# Mutating an antibody Fv against a DUF6950 family protein

The target, a DUF6950 family protein from Martelella limonii (possibly one domain of it): MAEAERGAPAMMRTTEYVDWKQQWDGVPVVWGESDCTAWAARWVEFATGKKLDLPKWNSRRDAQRLIAEAGSLEALWDEHLAKVGIYQTSEARWGDVGIMNTTVAGPVGGIFSPWAAGFNWRAEDGIRLLSIRPANLIAIWSVGYNPD

The starting Fv: VH: DVQLQESGPSLVKPSQTLSLTCSVTGDSISDDYISWIRKFPGNRLEYMGYVDEGDDYDYNPSLKSRISITRDTSKNQYYLDLNSVTTEDTATYYCANLDFEYWGQGTLVTVSA VL: DIVLTQSPATLSVTPGNSVSLSCRASQSIYYFLHWYQQKSHESPRLLIKAASERASGIPSRFSGSGSGTDFTLSINSVETEDFGMYFCQQLWGENKTFGGGTKLEIK

Modelled complex:
């Protein structure tokens, strides 16, 4: 029976992240609302208090069109995150968002978690943990949830 | 609480396949992934790998050609197969959960003729 | 593979004194570092995750610091129960390598 850390609230930023993530358990994937890009956008809004004015998409086809118009998923994210002052970084911190390439889904958006293996993303079957593979890391954006 | 327990043979002959099971009991974690780690004589720890359900896995590159990690979620069991073992595979084998907070007790496997 | 070098190999300390254990990575691993304690005949016990976050139930005398390539585990006012092996592990690379360990023993 482990005792919580004394002096600090039990609702530290790690606990806050876990609670936030858990609200999505059992939520079905709906394009434009809870897919991996929309899910990561919801995190950015929660973590920063900023509002992202994102284009609408209702299907995989809509998402692919938006990606094609921007040139890449990275370019699309870069455009919209820059509007709220969130920029790419070469140094990941937990709570940052990013894009990793995968064999099963291609590029996916997600959140760098405090876990050992590093990256949560919204797959069709739930929130999954993806091990960091540097060769597959496309981009990281500094959200600032876990300041140094 | 979650508890992990390794099981399997304590003695394996060279060139055979070492097969171990990690059983997870206590609280059920539906998306819990299990990693395998081993400790050699002399206190050297080696990460072996993990797998999730989508073939999305990390294996230690030095073991990739002869290791397989699988699971049966209906039994809350995870399996390690290590092919073509040698005496250099003698170690204590551990399973651990996603963030390495829970570890099994470990099982010593000796590879000897 | 990313190599973790722990120093010193052995550290002798009188209970009540404070110590620092070093882990150096051969390349940047950002914050992807865990610290473990392992006593004789026991499984590893996670102490610090993500370089600086104490794991559940770990006493406040343990703290972690560092990022990039240089990491430190600090134990303030060592207690007799703290003696044993300490390992670091990096989780940035595909192969999640461990350091060689530091033995903390009574002086």
């Amino acid at each position: 029976m482990a005792e919580a850390e004394r002096g600090a609230p039990a609702m530290m930023r790690t606990t806050e992240y876990v609670d936030w993530k858990q609200q999505w358990d059992g939520v079905p994937v709906v394009w434009g609302e809870s897919d991996c890009t929309a899910w990561a956008a919801r995190w950015v809004e929660f973590a920063t208090g900023k509002k992202l004015d994102l284009p609408k998409w209702n299907s995989r086809r809509d998402a692919q069109r938006l990606i094609a118009e921007a040139g890449s998923l990275e370019a699309l994210w870069d455009e919209h995150l820059a509007k709220v002052g969130i920029y790419q970084t070469s140094e990941a911190r937990w709570g940052d968002v990013g894009i990793m390439n995968t064999t099963v889904a291609g590029p996916v958006g997600g959140i760098f978690s405090p876990w050992a293996a590093g990256f949560n993303w919204r797959a069709e079957d739930g929130i999954r943990l993806l091990s960091i593979r540097p060769a597959n890391l496309i981009a990281i954006w500094s959200v600032g949830y876990n300041p140094d | 609480d979650v508890q992990l327990q390794e099981s399997g043979p304590s003695l394996v002959k060279p060139s055979q396949t070492l097969s171990l099971t990690c059983s997870v009991t206590g609280d059920s974690i539906s998306d819990d992934y299990i990693s395998w780690i081993r400790k050699f004589p002399g206190n050297r720890l080696e990460y072996m790998g993990y797998v999730d359900e989508g073939d999305d896995y990390d294996y230690n590159p030095s073991l990739k050609s002869r290791i397989s990690i699988t699971r049966d979620t209906s039994k809350n069991q995870y399996y390690l197969d290590l092919n073509s073992v040698t005496t250099e595979d003698t170690a204590t084998y551990y399973c651990a959960n996603l963030d390495f907070e829970y570890w099994g007790q470990g099982t010593l496997v000796t590879v000897s003729a | 593979d990313i190599v973790l070098t722990q120093s010193p190999a052995t550290l002798s300390v009188t209970p009540g004194n404070s110590v620092s254990l070093s882990c150096r990575a051969s390349q940047s691993i950002y914050y992807f570092l865990h610290w473990y304690q392992q006593k004789s005949h026991e499984s590893p016990r996670l102490l610090i995750k993500a370089a600086s976050e104490r794991a559940s139930g770990i006493p406040s005398r343990f703290s972690g610091s560092g990022s990039g390539t240089d990491f430190t585990l600090s134990i303030n006012s060592v207690e007799t129960e703290d003696f044993g092996m300490y390992f670091c592990q990096q989780l940035w690379g595909e192969n999640k390598t461990f350091g060689g360990g530091t033995k903390l023993e009574i002086k």

Numbering is sequential along each chain, and residues marked heavy or light belong to the antibody. The light chain initially covers target S90 to W94, F112 to A116 and the hydrophobic group I132, P134 and L137. Heavy CDR-H2 brings acidic side chains to target R128 and R133, while CDR-H3 reaches target A116 and L129.

All structures and binding changes here are computed, and none is confirmed by measurement. Each candidate is compared with its parent, the best design so far.

## Candidate 1

Heavy Y33→E + heavy D99→L + light Y30→M is predicted to strengthen binding. In CDR-H3, heavy D99 only grazes target A116, whereas leucine rests against target L129, a sensible hydrophobic pairing. Heavy position 33 gives up marginal contacts with target R128 and L129.

In CDR-L1, methionine loses the tyrosine's hydrogen bond to the target S90 backbone and lies along E91 and A92. Light S28 gains a hydrogen bond to target E91, while heavy D58 loses one to target S131. We cannot apportion the credit, and all three mutations go forward.

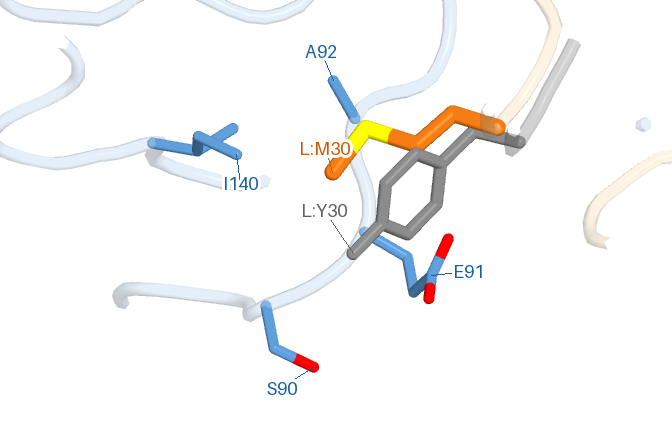
Light Y30→M near target S90, E91 and A92, with the old side chain gray, the new one orange and the target blue. The close-ups each come from a single predicted structure, whose polar contacts are dashed; some don't hold up in repeat predictions, and the text doesn't count them.

## Candidate 2

The heavy G54→W + light F32→Y variant shows sharply reduced predicted binding and no reliable pose. In the parent, heavy G54 just brushes target V104, and light F32 sits against target F112 and I132. Either a bulky indole in CDR-H2 or a hydroxyl in that hydrophobic contact could be responsible.

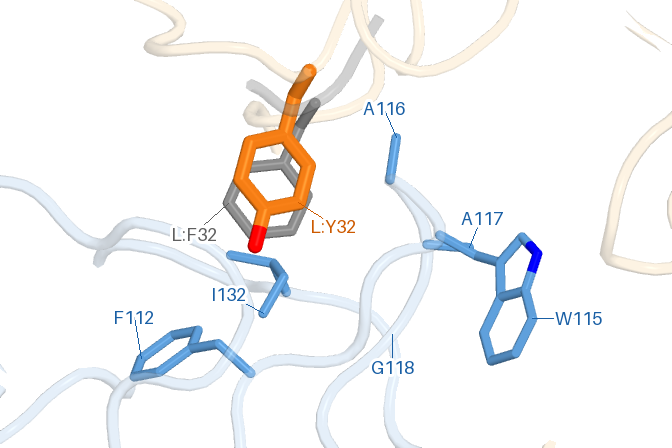
Light F32→Y beside target F112 and I132.

## Candidate 3

With light W92→E, predicted association is strongly disfavored relative to the parent. This CDR-L3 tryptophan covers target I132, P134 and L137. The variant cannot be placed with confidence, probably because a carboxylate offers this patch little nonpolar surface and is costly to desolvate.

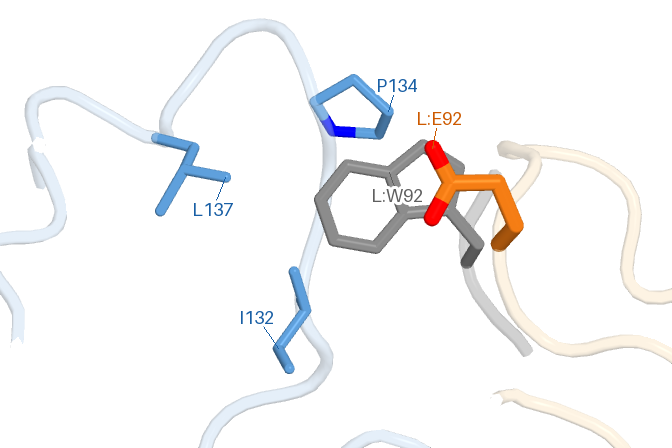
Light W92→E facing target I132, P134 and L137.

## Candidate 4

Heavy Y57→L + light Y31→F weakens predicted binding and leaves the pose uncertain. Heavy Y57 hardly engages target R133, but light Y31 nestles among target A92, R93, W94 and F112 and hydrogen-bonds to the S113 backbone. Phenylalanine cannot make that bond, which makes it the likelier culprit.

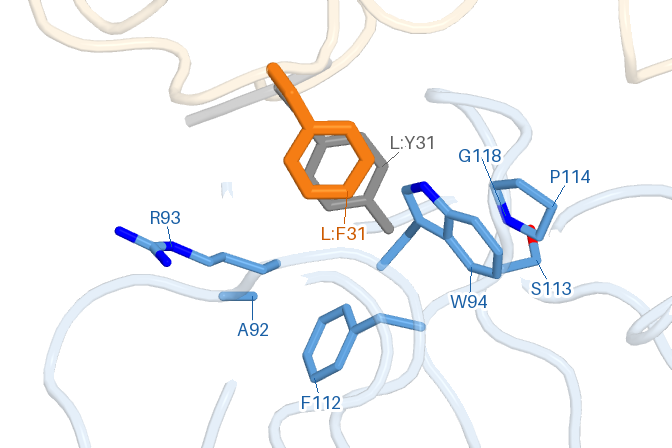
Light Y31→F among target A92, R93, W94, F112 and S113.

## Candidate 5

The light A50→W variant shows much poorer predicted binding, with no dependable pose. The CDR-L2 alanine lies at the edge of contact with target P114, and I suspect there is no room for an indole against that loop.

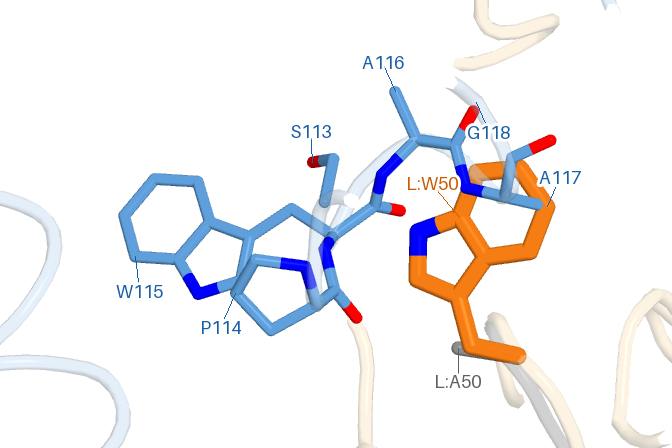
Light A50→W laid onto the parent's pose, beside target S113 to G118.

## Candidate 6

For heavy D58→Y + light G93→K + light E94→D, modelled association is far less favorable, and the pose is unresolved. Heavy D58 only skirts target S131 and R133, and both CDR-L3 residues skirt target P134. Such slight contacts do not explain the loss, though removing an acid and adding a lysine near target R133 might contribute.

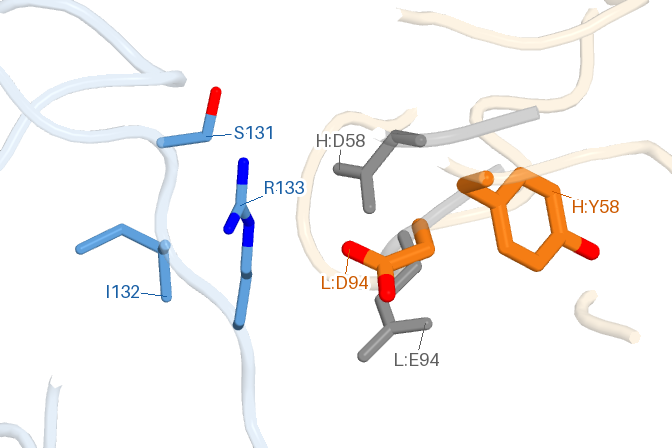
Light E94→D and heavy D58→Y near target S131, I132 and R133.

## Candidate 7

Heavy D52→E + light M30→L is predicted to weaken binding greatly. Heavy D52 scarcely reaches target L130, while light M30 lies along target E91 and A92. Branched leucine may fit there less well than flexible methionine, but with paired mutations and no trustworthy pose, that is conjecture.

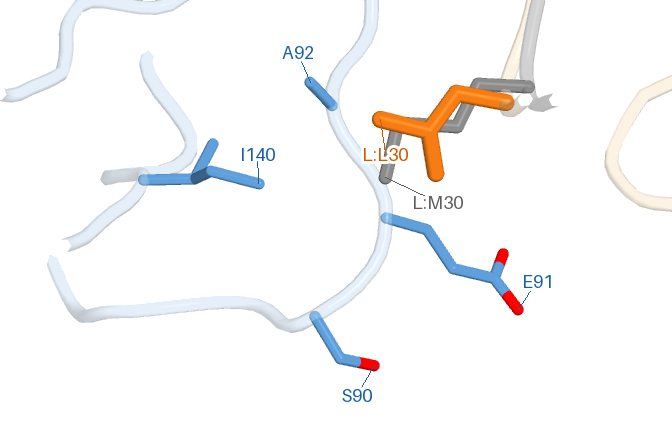
Light M30→L beside target E91 and A92.

## Candidate 8

The light L91→Q + light G93→Y + light E94→D variant shows a steep fall in predicted binding and no settled pose. Light L91 contacts target A117 in the parent, and the other two barely reach target P134. A long polar side chain beside alanine could hurt, as could losing glycine's flexibility in CDR-L3.

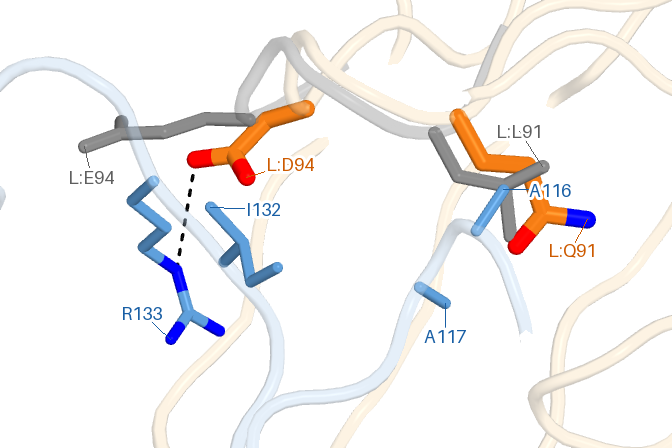
Light L91→Q and light E94→D near target A116, A117, I132 and R133.

## Candidate 9

With heavy D31→S + light Y31→F + light W92→F, predicted association is heavily disfavored and the placement uncertain. Heavy D31 has no lasting target contact, and light position 92 gets a smaller ring for target I132, P134 and L137. As in candidate 4, light Y31 loses the hydroxyl that can reach the target S113 backbone, which deepens that suspicion without proving it.

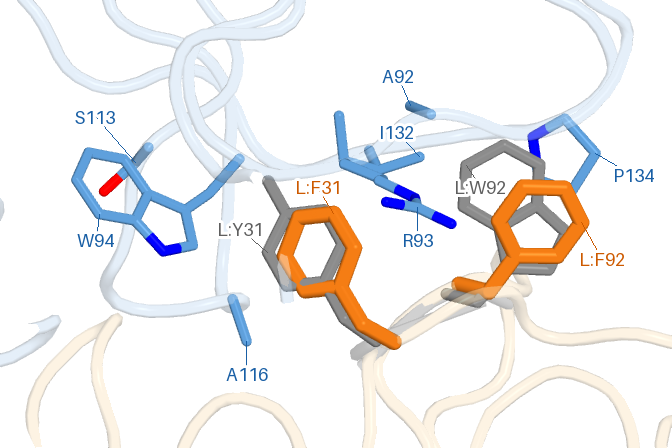
Light Y31→F and light W92→F near target W94, S113, I132 and P134.

## Candidate 10

Light M30→K severely weakens predicted binding, leaving no credible pose. One might expect lysine to pair with target E91. However, methionine lies against both that residue and A92, so the position seems to call for uncharged packing more than a countercharge.

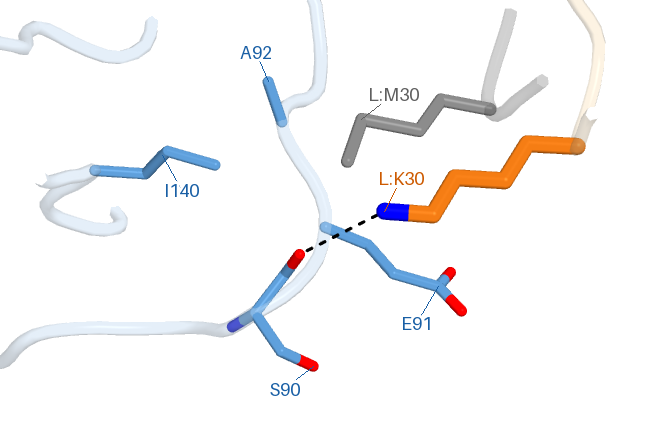
Light M30→K beside target E91 and A92.

## Candidate 11

The light W92→I + light K96→Y variant shows greatly reduced predicted binding and an undetermined pose. It removes both the aromatic cover over target I132, P134 and L137 and the lysine that hydrogen-bonds to the I132 backbone. Either loss could loosen CDR-L3.

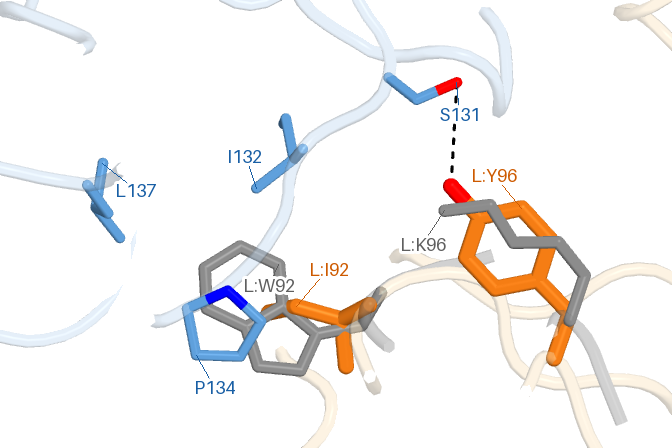
Light W92→I and light K96→Y around target S131, I132, P134 and L137.

## Candidate 12

With light L91→T, predicted association is favored over the parent. Leucine contacts target A117, whereas threonine settles against A116. Heavy L98 now meets target A117, light K49 reaches target P114, and light E53 hydrogen-bonds to target W94. The smaller side chain presumably lets the target loop seat more closely. This becomes the parent.

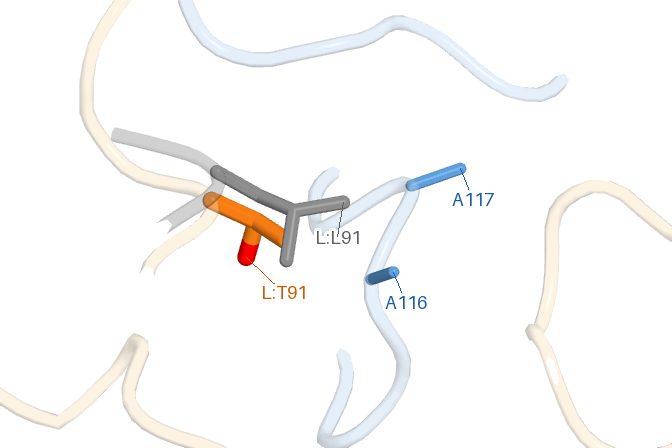
Light L91→T beside target A116 and A117.

## Candidate 13

Light Y31→K + light T91→V is predicted to weaken binding drastically, and no convincing pose emerges. Lysine removes the ring lying against target A92 to W94, F112 and S113, and puts a positive charge near R93. Valine keeps threonine's shape beside target A116 but lacks its hydroxyl. I suspect the lysine more, though the two are not separated.

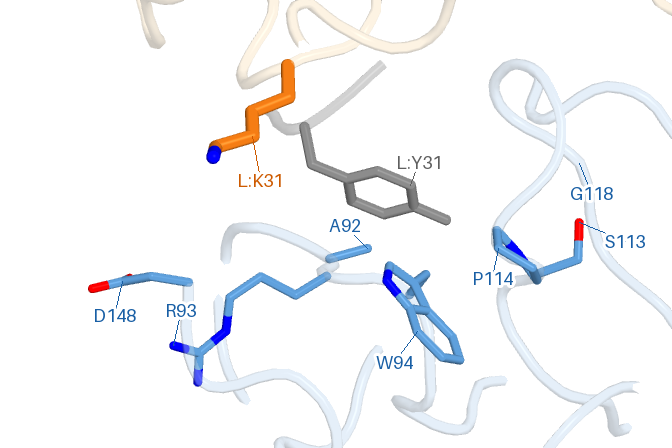
Light Y31→K among target A92, R93, W94 and S113.

## Candidate 14

The light E53→I + light W92→F variant shows improved predicted binding. In CDR-L2, glutamate touches target T14 and hydrogen-bonds to W94, while isoleucine makes a nonpolar contact with that indole. Light F92 still covers target I132 and P134, though not L137. Heavy Y57 regains a backbone hydrogen bond to target R133, and light K49 leaves target P114.

Both mutations are kept. Phenylalanine is evidently acceptable at light 92, at least here, which points further toward light Y31→F in candidate 9.

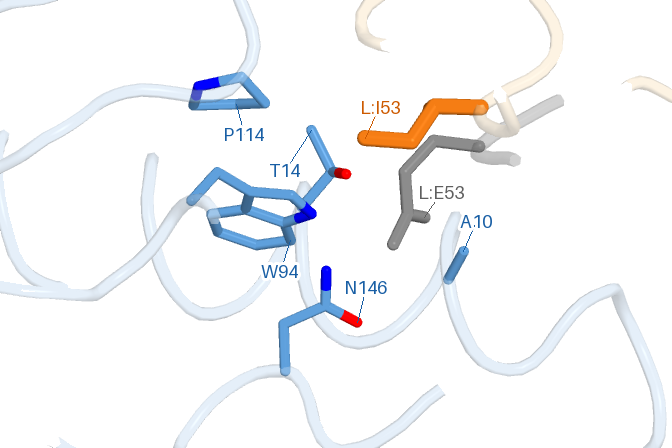
Light E53→I near target T14, W94 and P114.

## Candidate 15

For heavy G54→D + light F32→L + light E94→D, modelled association is more favorable than the parent's. Heavy G54 has no steady contact, but aspartate meets target V104 and forms a salt bridge with R128, a plausible source of the gain. Light L32 keeps the phenylalanine's contact with target I132 but gives up F112 and G118. Light position 94 remains peripheral to target R133 and P134.

Heavy Y57 loses its bond to target R133, and light M30 loses a contact with target I140. All three mutations go forward, so light E94→D alone seems unlikely to explain candidates 6 and 8.

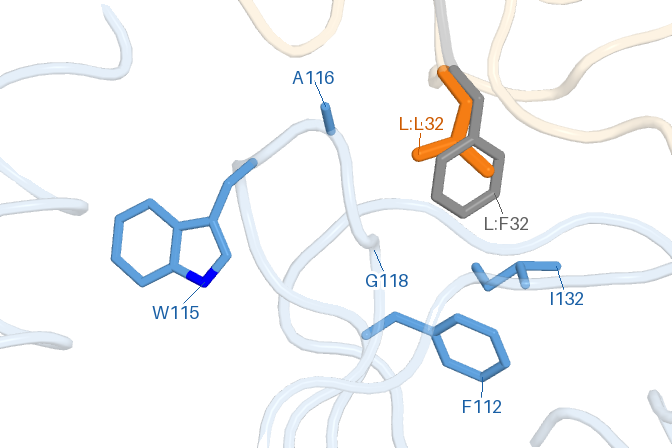
Light F32→L near target F112, G118 and I132.

## Candidate 16

Heavy E53→Q leaves predicted binding about the same. The CDR-H2 glutamate forms a salt bridge with target R128 but also sits near acidic target D125. Glutamine only grazes R128, so the lost attraction and relieved repulsion may cancel. The parent stays.

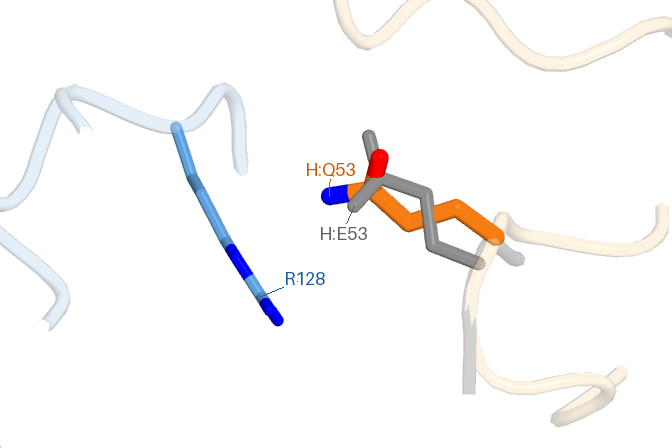
Heavy E53→Q beside target R128.

## What this target wants

Candidate 15 is the best overall, with a confidently modelled interface and far better predicted binding than the start. It carries heavy Y33→E + G54→D + D99→L and light Y30→M + F32→L + E53→I + L91→T + W92→F + E94→D.

The final sequence: VH: DVQLQESGPSLVKPSQTLSLTCSVTGDSISDDEISWIRKFPGNRLEYMGYVDEDDDYDYNPSLKSRISITRDTSKNQYYLDLNSVTTEDTATYYCANLLFEYWGQGTLVTVSA VL: DIVLTQSPATLSVTPGNSVSLSCRASQSIMYLLHWYQQKSHESPRLLIKAASIRASGIPSRFSGSGSGTDFTLSINSVETEDFGMYFCQQTFGDNKTFGGGTKLEIK

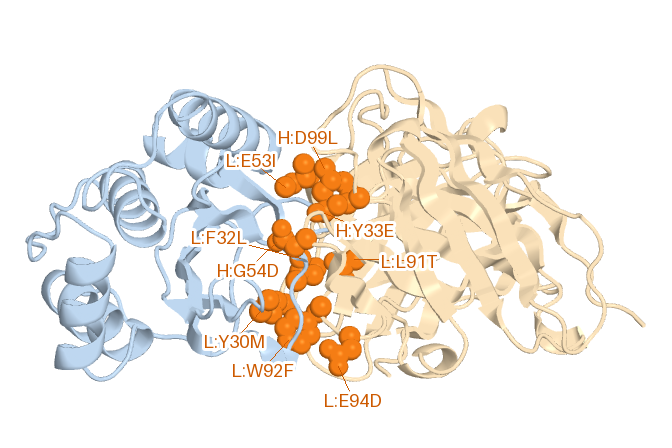
The final complex, with the target pale blue, the binder pale orange and mutated side chains as orange spheres.

The predictions favor tyrosine at light 31, with its ring against target A92 to W94 and hydrogen bonds to the S113 and G118 backbones. Around the target P114 to A117 loop they favor small residues: alanine at light 50 and threonine at light 91, which in the final model hydrogen-bonds to the A116 backbone. Target I132 and P134 suit an aromatic at light 92, alongside a hydrophobic light 32 and the backbone bond from light K96.

On less direct evidence, they favor methionine at light 30, isoleucine at light 53 against target W94, leucine at heavy 99 against target W115 and L129, and aspartate at heavy 54 facing target R128. Heavy 53 accepts glutamate or glutamine.

The clearest things to avoid are glutamate at light 92, lysine at light 30 and tryptophan at light 50. Replacing light Y31 also looks risky, though it is only ever changed together with other positions.